The target is the DUF5004 domain-containing protein from Fulvivirga.

Target sequence: MKNIIKNKWTYMLAITLLVVTACSDDIEDLKLEPAESKTALLSGTWALTSVIQTDEDAVRKGFPEFVLREDITSLFDFTDLVLTLNADGTYSVTAGNSPNIVGSTSGTYSLDNQEFPSQILFEGGRTIDIGTYEGLSEGVLTLKFVRYQRNSEGEITNAFLSYEYKFERQ

Starting binder sequence: QKFFKGFSPEEIEKILKNFSDVKEEFLEFLEELKKEGVDEFDDDDDGNPLFRLYELYMLFLRQKRRKQ

Backbone model:
């Protein structure tokens, strides 16, 4: 009992040191995990809920916004599609009757930038753009893909169609 | 050509159900593809022949719009 009382000042100093250490730990934690937080936000099982098609030729020619886009979600059963992005860098797709917007059913994926990715590169499949981070923390993933025209020599010429894919986390 | 193999009348009817207002033009487009084969956009395949045919039809309509 007496030894504990004599050490009150030692406990007060230790508590003060812990508070200072906690502040430093917060700063250190912020520096160490920016890439992991982006990967963690992308990880999950994602059900496709919306597909908006844009006529990119009409965009280039300056047509009014209200005629450029069409919701094609129901044309080809796009809502059958489920994309799983695992934290270990693997993916899988269950498409059912949907077009497989990834272009393959399984493999590994990578990001074009670990800190602020703008593209997902699917092994065996497509490179797909991250359309916006808006809503990602609330469980909405927005991806984009552009179809290009080619000339008779196989060279890319112009964007032809583009697709905005919205997913909800399951 | 690869586009026309495996297209059943049922698959064509599913596409036409989705594009009911353009049926005659779509049938004309299919006949032109059989004659010539059109390879005017990337070969990236999403594993759905009907959707790829739909995208080719969109290209056809865009080309028709340019001529008018």
């Amino acid at each position: 009992m007496k030894n504990i009382i004599k050490n009150k000042w030692t406990y007060m100093l230790a508590i003060t040191l812990l508070v200072v250490t906690a502040c430093s730990d917060d700063i250190e934690d912020l520096k160490l995990e920016p890439a992991e937080s982006k990967t963690a936000l992308l990880s999950g099982t994602w059900a496709l809920t919306s597909v908006i098609q844009t006529d990119e030729d009409a965009v280039r020619k300056g047509f009014p916004e209200f005629v450029l886009r069409e919701d094609i979600t129901s044309l080809f059963d796009f809502t059958d599609l489920v994309l799983t992005l695992n934290a270990d860098g693997t993916y899988s797709v269950t498409a059912g009757n949907s077009p497989n917007i990834v272009g393959s059913t399984s493999g590994t994926y990578s990001l074009d930038n670990q800190e602020f990715p703008s593209q997902i590169l699917f092994e065996g499949g497509r490179t797909i753009d991250i359309g916006t981070y808006e809503g990602l923390s609330e469980g909405v993933l927005t991806l984009k893909f552009v179809r290009y025209q080619r000339n008779s020599e196989g060279e890319i010429t112009n964007a032809f169609l583009s697709y905005e894919y919205k997913f909800e986390r399951q | 050509q690869k586009f026309f193999k495996g297209f059943s009348p049922e698959e064509i009817e599913k596409i036409l159900k989705n594009f009911s207002d353009v049926k005659e033009e779509f049938l004309e487009f299919l006949e032109e593809l059989k004659k010539e084969g059109v390879d005017e956009f990337d070969d990236d395949d999403d594993g759905n022949p009907l959707f790829r045919l739909y995208e080719l039809y969109m290209l056809f309509l865009r080309q028709k719009r340019r001529k008018q």

All structures and binding effects described here were predicted computationally, and none was measured.

## Step 1: position 55

The first change was E to V at position 55, in the binder's third helix. E55 lay against the target's R147, formed a salt bridge with it and hydrogen-bonded to Y163. The variant scored far below the starting design and was dropped. No reliable complex was predicted, probably because valine can supply neither the charge nor the hydrogen bond.

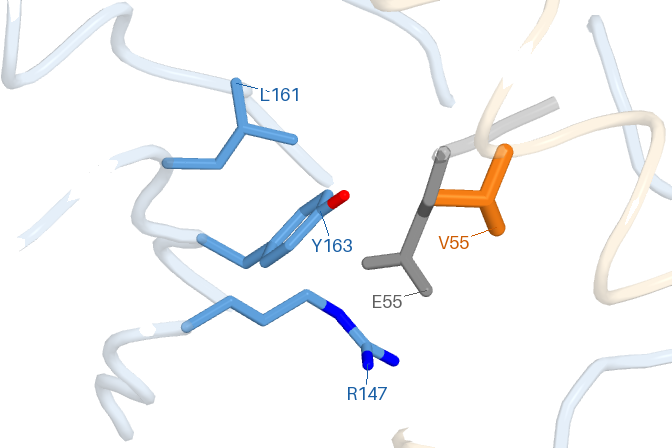
E to V at position 55 near R147, L161 and Y163, with the old side chain in gray, the new one in orange and target residues in blue. The close-ups each come from a single predicted structure, whose polar contacts are dashed; the text follows the consensus of the predictions, so the two can differ.

## Step 2: position 44

Next came D to I at position 44, a loop site where the aspartate rested on the target's R126 in a salt bridge. This ranked lower than the starting design and was set aside. Its placement was uncertain, so I can only infer that this version of the binder relied on the charge pair.

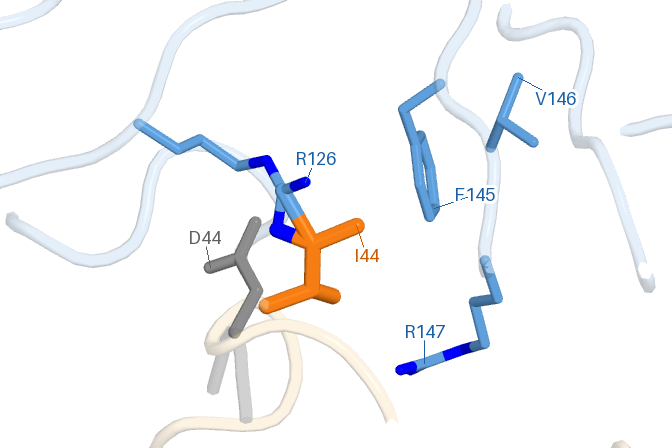
D to I at position 44, beside the target's R126, F145 and R147.

## Step 3: position 55

E to Q at position 55 kept the shape of the side chain facing the target's R147 and Y163 but removed its charge. It scored below the starting design, which stayed in place. No dependable binding mode emerged. Since glutamine can still hydrogen-bond, the negative charge itself appeared to matter.

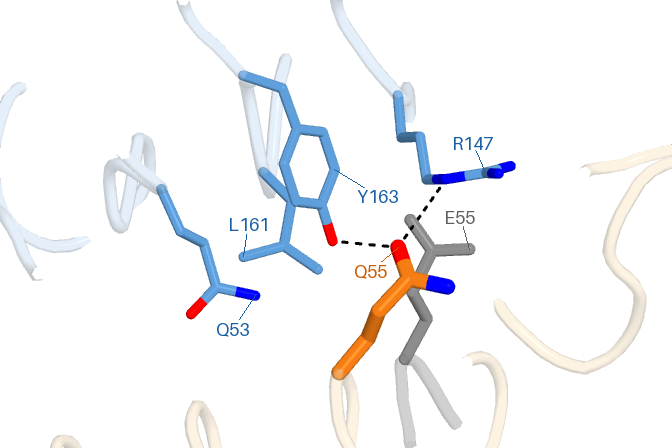
E to Q at position 55, with the target's Q53, R147, L161 and Y163.

## Step 4: positions 39, 42, 58 and 59

This step combined D to N at position 39, D to E at 42, M to I at 58 and L to M at 59. The binder's D39 grazed the target's R150, D42 hydrogen-bonded to the backbone of Y148, M58 brushed Q53, F160 and L161, and L59 rested on F160.

The combination ranked lower than the starting design and was discarded. With no trustworthy structure, the loss could not be traced to any one change.

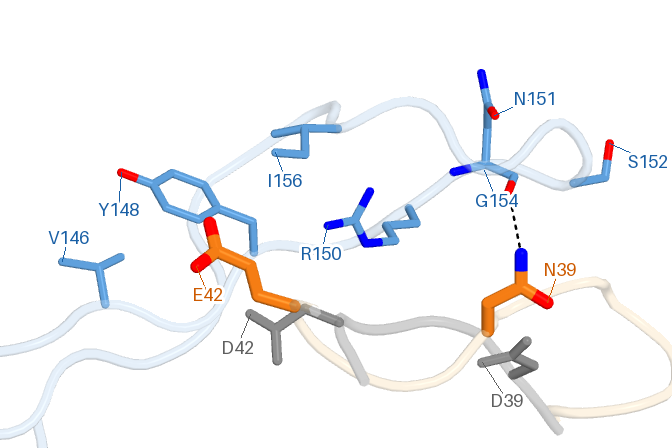
D to E at position 42 and D to N at 39, near the target's Y148, R150 and N151.

## Step 5: positions 38, 41, 58 and 62

The changes were V to I at position 38, F to L at 41, M to Q at 58 and R to Q at 62. The binder's V38 had no consistent contact, F41 lay on the target's R147, and M58 only skimmed Q53, F160 and L161. R62 sat against the target's D57 and F160, with a salt bridge to D57 and a hydrogen bond to Q149.

This variant scored above the starting design and became the best design so far. The new Q58 hydrogen-bonded to the target's Q53 and packed against F160 and L161. Q62 kept the packing on D57 and F160 and hydrogen-bonded to the target's D55 and the backbone of F160. L41 added contact with F160 and a backbone hydrogen bond to R150, although the binder's E40 lost its own bond there. I38 still lacked a stable partner. A closer fit around F160 plausibly helped, but no single change could take the credit.

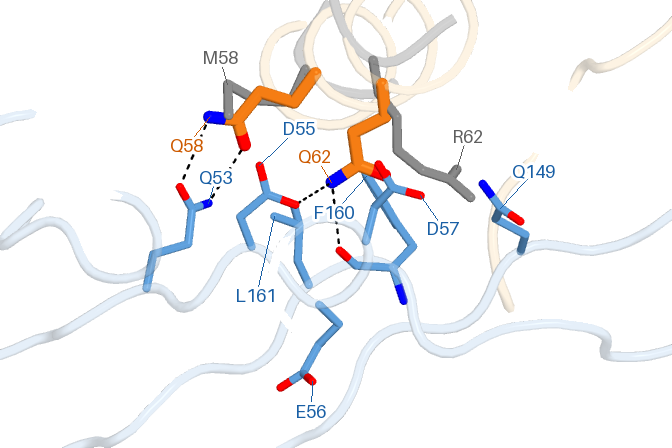
R to Q at position 62 and M to Q at 58, facing the target's Q53, D55, D57, F160 and L161.

## Step 6: position 40

E to P at position 40 replaced a loop residue that now only brushed the target's R150. The proline variant ranked higher and took over as the best design so far. The backbone hydrogen bond to R150 returned, while the binder's R65 moved near the like-charged K61 of the target. Proline restricts backbone rotation, so it may have held the loop in a shape suited to that bond.

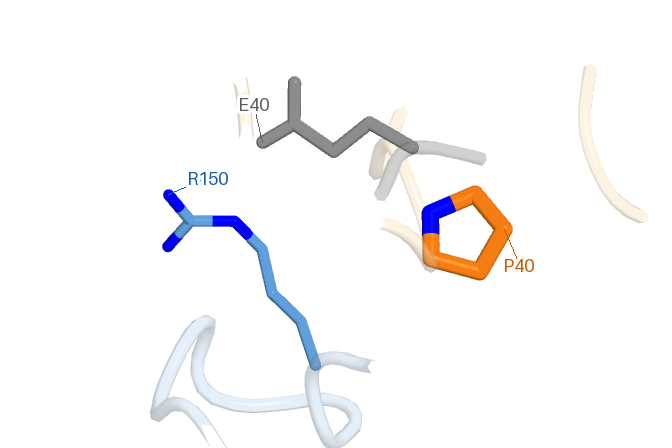
E to P at position 40, next to the target's R150.

## Step 7: position 63

Q to S at position 63 shortened a third-helix residue that made glancing contact with the target's Q149. It scored about level with the best design so far and was not kept. Serine found no lasting partner, and the binder's R65 no longer sat near K61. The original contact apparently contributed little.

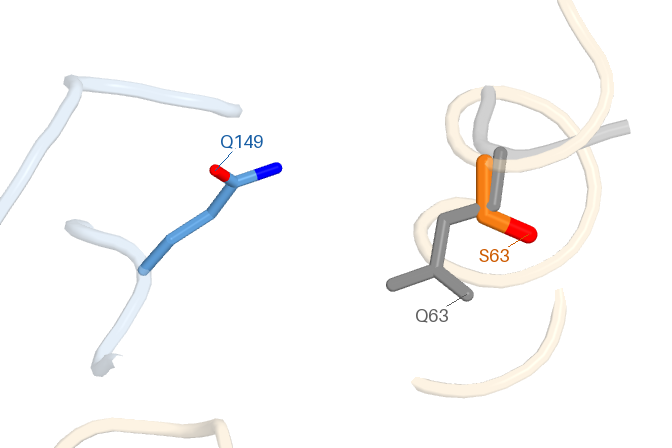
Q to S at position 63, near the target's Q149.

## Step 8: positions 41, 44, 55 and 59

Here the changes were L to R at position 41, D to Y at 44, E to V at 55 and L to M at 59. The binder's L41 had touched the target's F160 and R150, D44 paired with R126, E55 engaged R147, L161 and Y163, and L59 lay on Q149 and F160.

The result ranked far lower than the best design so far and was rejected. No convincing complex formed in the prediction. Losing E55 might have been enough, given step 1, but the other changes were not isolated.

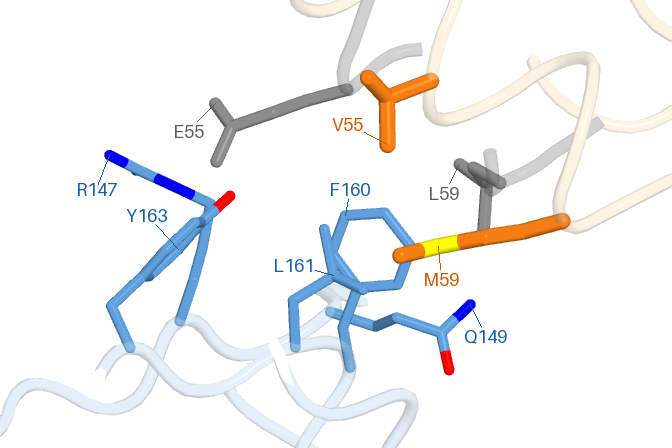
E to V at position 55 and L to M at 59, overlaid on the earlier design's pose near the target's R147, Q149, F160 and Y163.

## Step 9: positions 38, 51, 52 and 59

This step made I to P at position 38, F to L at 51, R to V at 52 and L to E at 59. By now the binder's I38 touched the target's S152, and F51 nestled among I72, F76, F78, P99 and Y163. R52 sat near the like-charged R147, and L59 covered Q149 and F160.

The variant scored far below the best design so far and went no further. L51 reached only F76 and P99, E59 traded its packing for a hydrogen bond to Q149, and P38 and V52 made no consistent contact. The binder's P40 and L41 also lost their backbone bonds to R150. Reduced hydrophobic packing probably outweighed any relief from charge repulsion.

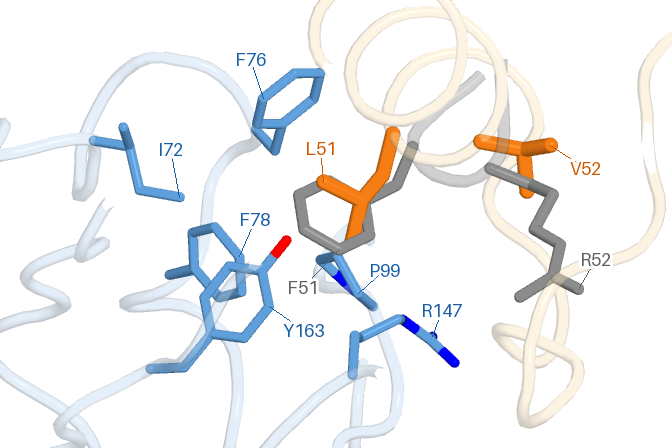
F to L at position 51 and R to V at 52, with the target's I72, F76, F78, P99, R147 and Y163.

## Step 10: position 59

L to F at position 59 enlarged the side chain lying on the target's Q149 and F160. It ranked far lower than the best design so far and was dropped. The binder could not be placed reliably, perhaps because the rigid ring did not fit where leucine had.

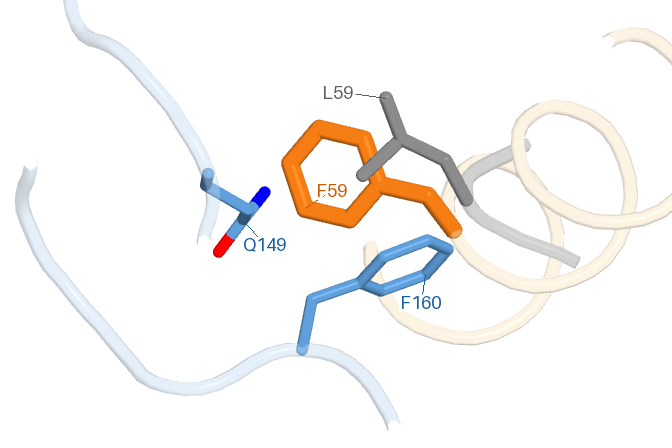
L to F at position 59, superimposed on the earlier design's pose beside the target's Q149 and F160.

## Step 11: positions 38, 41, 52 and 54

The changes were I to M at position 38, L to K at 41, R to L at 52 and Y to P at 54. The binder's I38 had contacted the target's S152, L41 met R150 and F160, R52 was close to R147, and Y54 lay on L75 and F76.

Together they scored far below the best design so far, and none was kept. There was no credible structure to inspect. Proline within the third helix was one suspect, since it tends to break helices and removed an aromatic side chain.

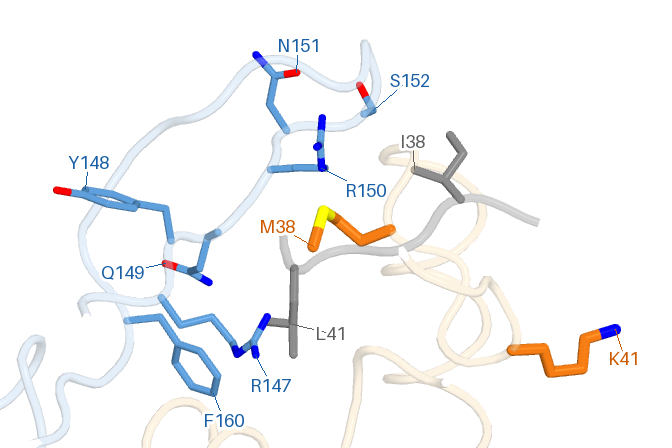
I to M at position 38 and L to K at 41, laid onto the earlier design's pose near the target's R147, R150, S152 and F160.

## Step 12: positions 39, 44, 54 and 62

This set comprised D to N at position 39, D to E at 44, Y to Q at 54 and Q to L at 62. The binder's D39 had skimmed the target's R150, D44 paired with R126, and Y54 covered L75 and F76. Q62 touched D57 and hydrogen-bonded to D55 and the F160 backbone.

The set ranked far lower than the best design so far and was discarded. Its binding mode was unresolved. Removing an aromatic ring from a hydrophobic patch and putting leucine beside acidic residues could both have hurt.

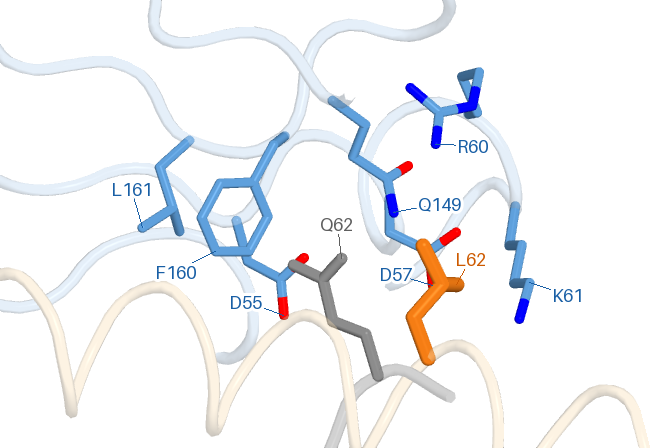
Q to L at position 62, overlaid on the earlier design's pose near the target's D55, D57 and F160.

## Step 13: position 59

L to A at position 59 trimmed the side chain on the target's Q149 and F160 to a methyl group. Alanine scored far below the best design so far, so leucine stayed. A59 touched only F160, and the binder's loop lost I38's contact with S152, L41's backbone bond to R150 and D42's to Y148. Taken with step 10, this suggested that leucine's size let both helix and loop settle against the target.

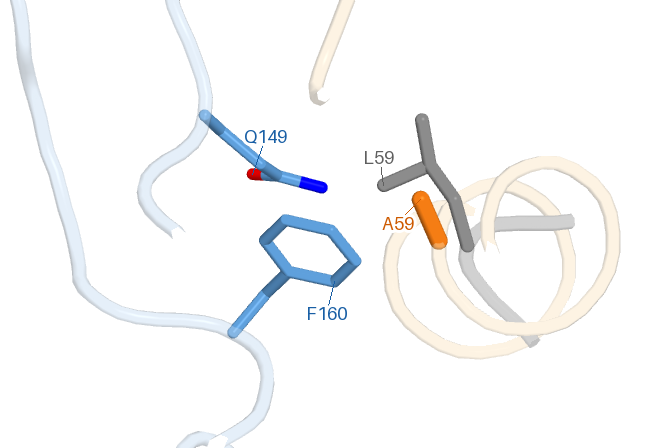
L to A at position 59, facing the target's Q149 and F160.

## Step 14: position 58

Q to S at position 58 shortened a residue that hydrogen-bonded to the target's Q53 and packed against F160 and L161. The variant ranked far lower than the best design so far and was not retained. Serine still bonded to Q53, but the packing was gone and the binder adopted a different pose. A longer side chain probably helped set the helix's orientation.

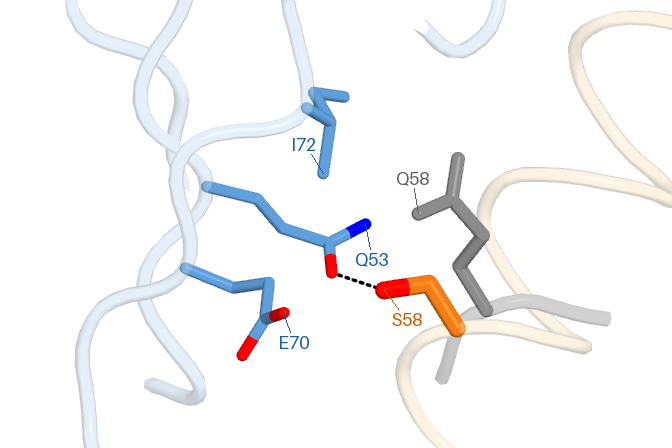
Q to S at position 58, with the old binder laid onto the new pose near the target's Q53, E70 and I72.

## Step 15: position 44

D to I at position 44 was tried again, removing the salt bridge to the target's R126 from a binder that now carried the changes of steps 5 and 6. It scored above the best design so far and replaced it.

I44 packed against the target's G103, G125 and R126. The binder's D42 took over the salt bridge to R126, and D46 gained contact with N100, although L41 and D42 lost their backbone bonds to R150 and Y148. Glycines leave room for a branched side chain, so the loop probably gained packing while still pairing with the arginine. The contrast with step 2 suggested that this depended on the earlier changes, though the contacts did not show how.

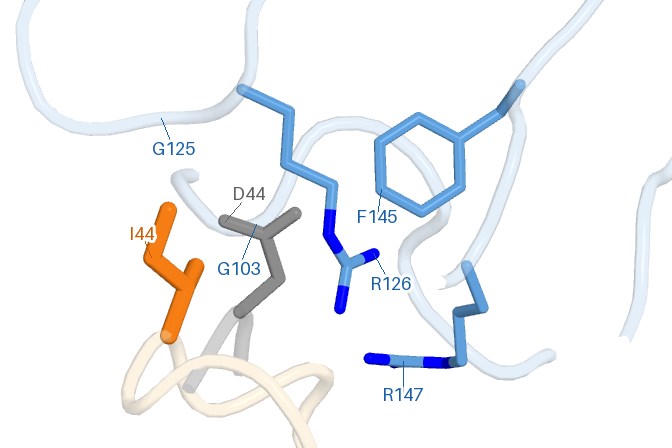
D to I at position 44, with the target's G103, G125 and R126.

## Step 16: position 66

R to D at position 66 reversed a charge in the binder's tail, where the arginine by then had no consistent target contact. The variant ranked about even with the best design so far and was not adopted. D66 formed a salt bridge with the target's K61 but also approached the negative D57, and the effects may have cancelled.

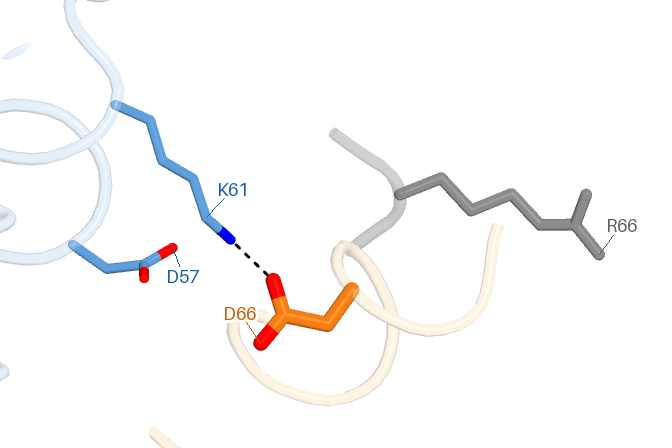
R to D at position 66, near the target's D57 and K61.

## Step 17: position 55

E to V at position 55 was repeated in the current binder, where the glutamate still paired with the target's R147 and hydrogen-bonded to Y163. It scored far below the best design so far and was rejected. Valine touched R147 and F160, but the pose shifted, and the binder's I15 and L50 lost contact with L75 and F76, respectively. Packing alone apparently could not replace the charged anchor.

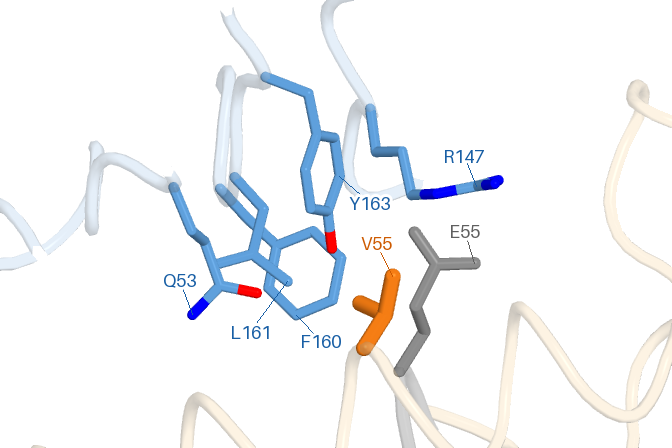
E to V at position 55, among the target's Q53, R147, F160, L161 and Y163.

## What the predictions favor

The best design overall came from step 15. It carried I38, P40, L41, I44, Q58 and Q62, ranked far higher than the starting design and had a confidently predicted interface.

Final binder sequence: QKFFKGFSPEEIEKILKNFSDVKEEFLEFLEELKKEGIDPLDDIDDGNPLFRLYELYQLFLQQKRRKQ

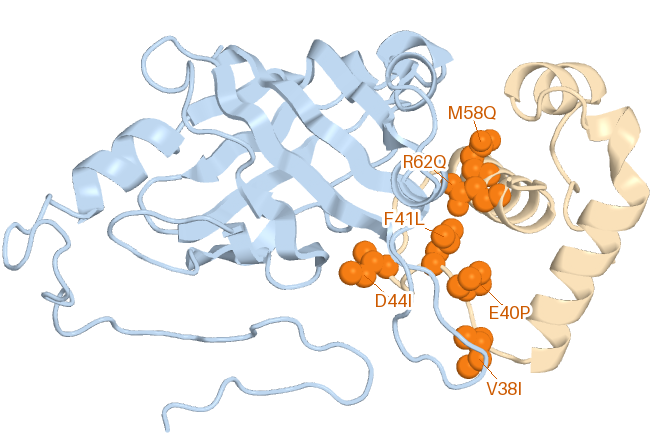
The whole final complex, with the target in pale blue, the binder in pale orange and the side chains that differ from the start as orange spheres.

The predictions most clearly favored a glutamate at binder position 55, facing the target's R147 and Y163, and a leucine at 59, against Q149 and F160. They also favored a side chain at 58 long enough to reach L161, as glutamine did. Q62 offered hydrogen bonds to the target's D55 and F160 backbone, though it was never tested alone.

The target's hydrophobic patch around L75, F76, F78 and P99 was covered by the binder's F51 and Y54, supported by I15 and L50. Aromatic rings looked well suited there, although they were only replaced alongside other changes. In the loop, the predictions favored proline at 40 and, once the earlier changes were present, isoleucine at 44, with the acidic D42 pairing with the target's R126 and R147.

The changes to avoid for predicted binding were neutralizing position 55, making 59 much smaller or bulkier, and shortening 58 to serine. Proline within the third helix also looked risky, while positions 63 and 66 tolerated the substitutions tried.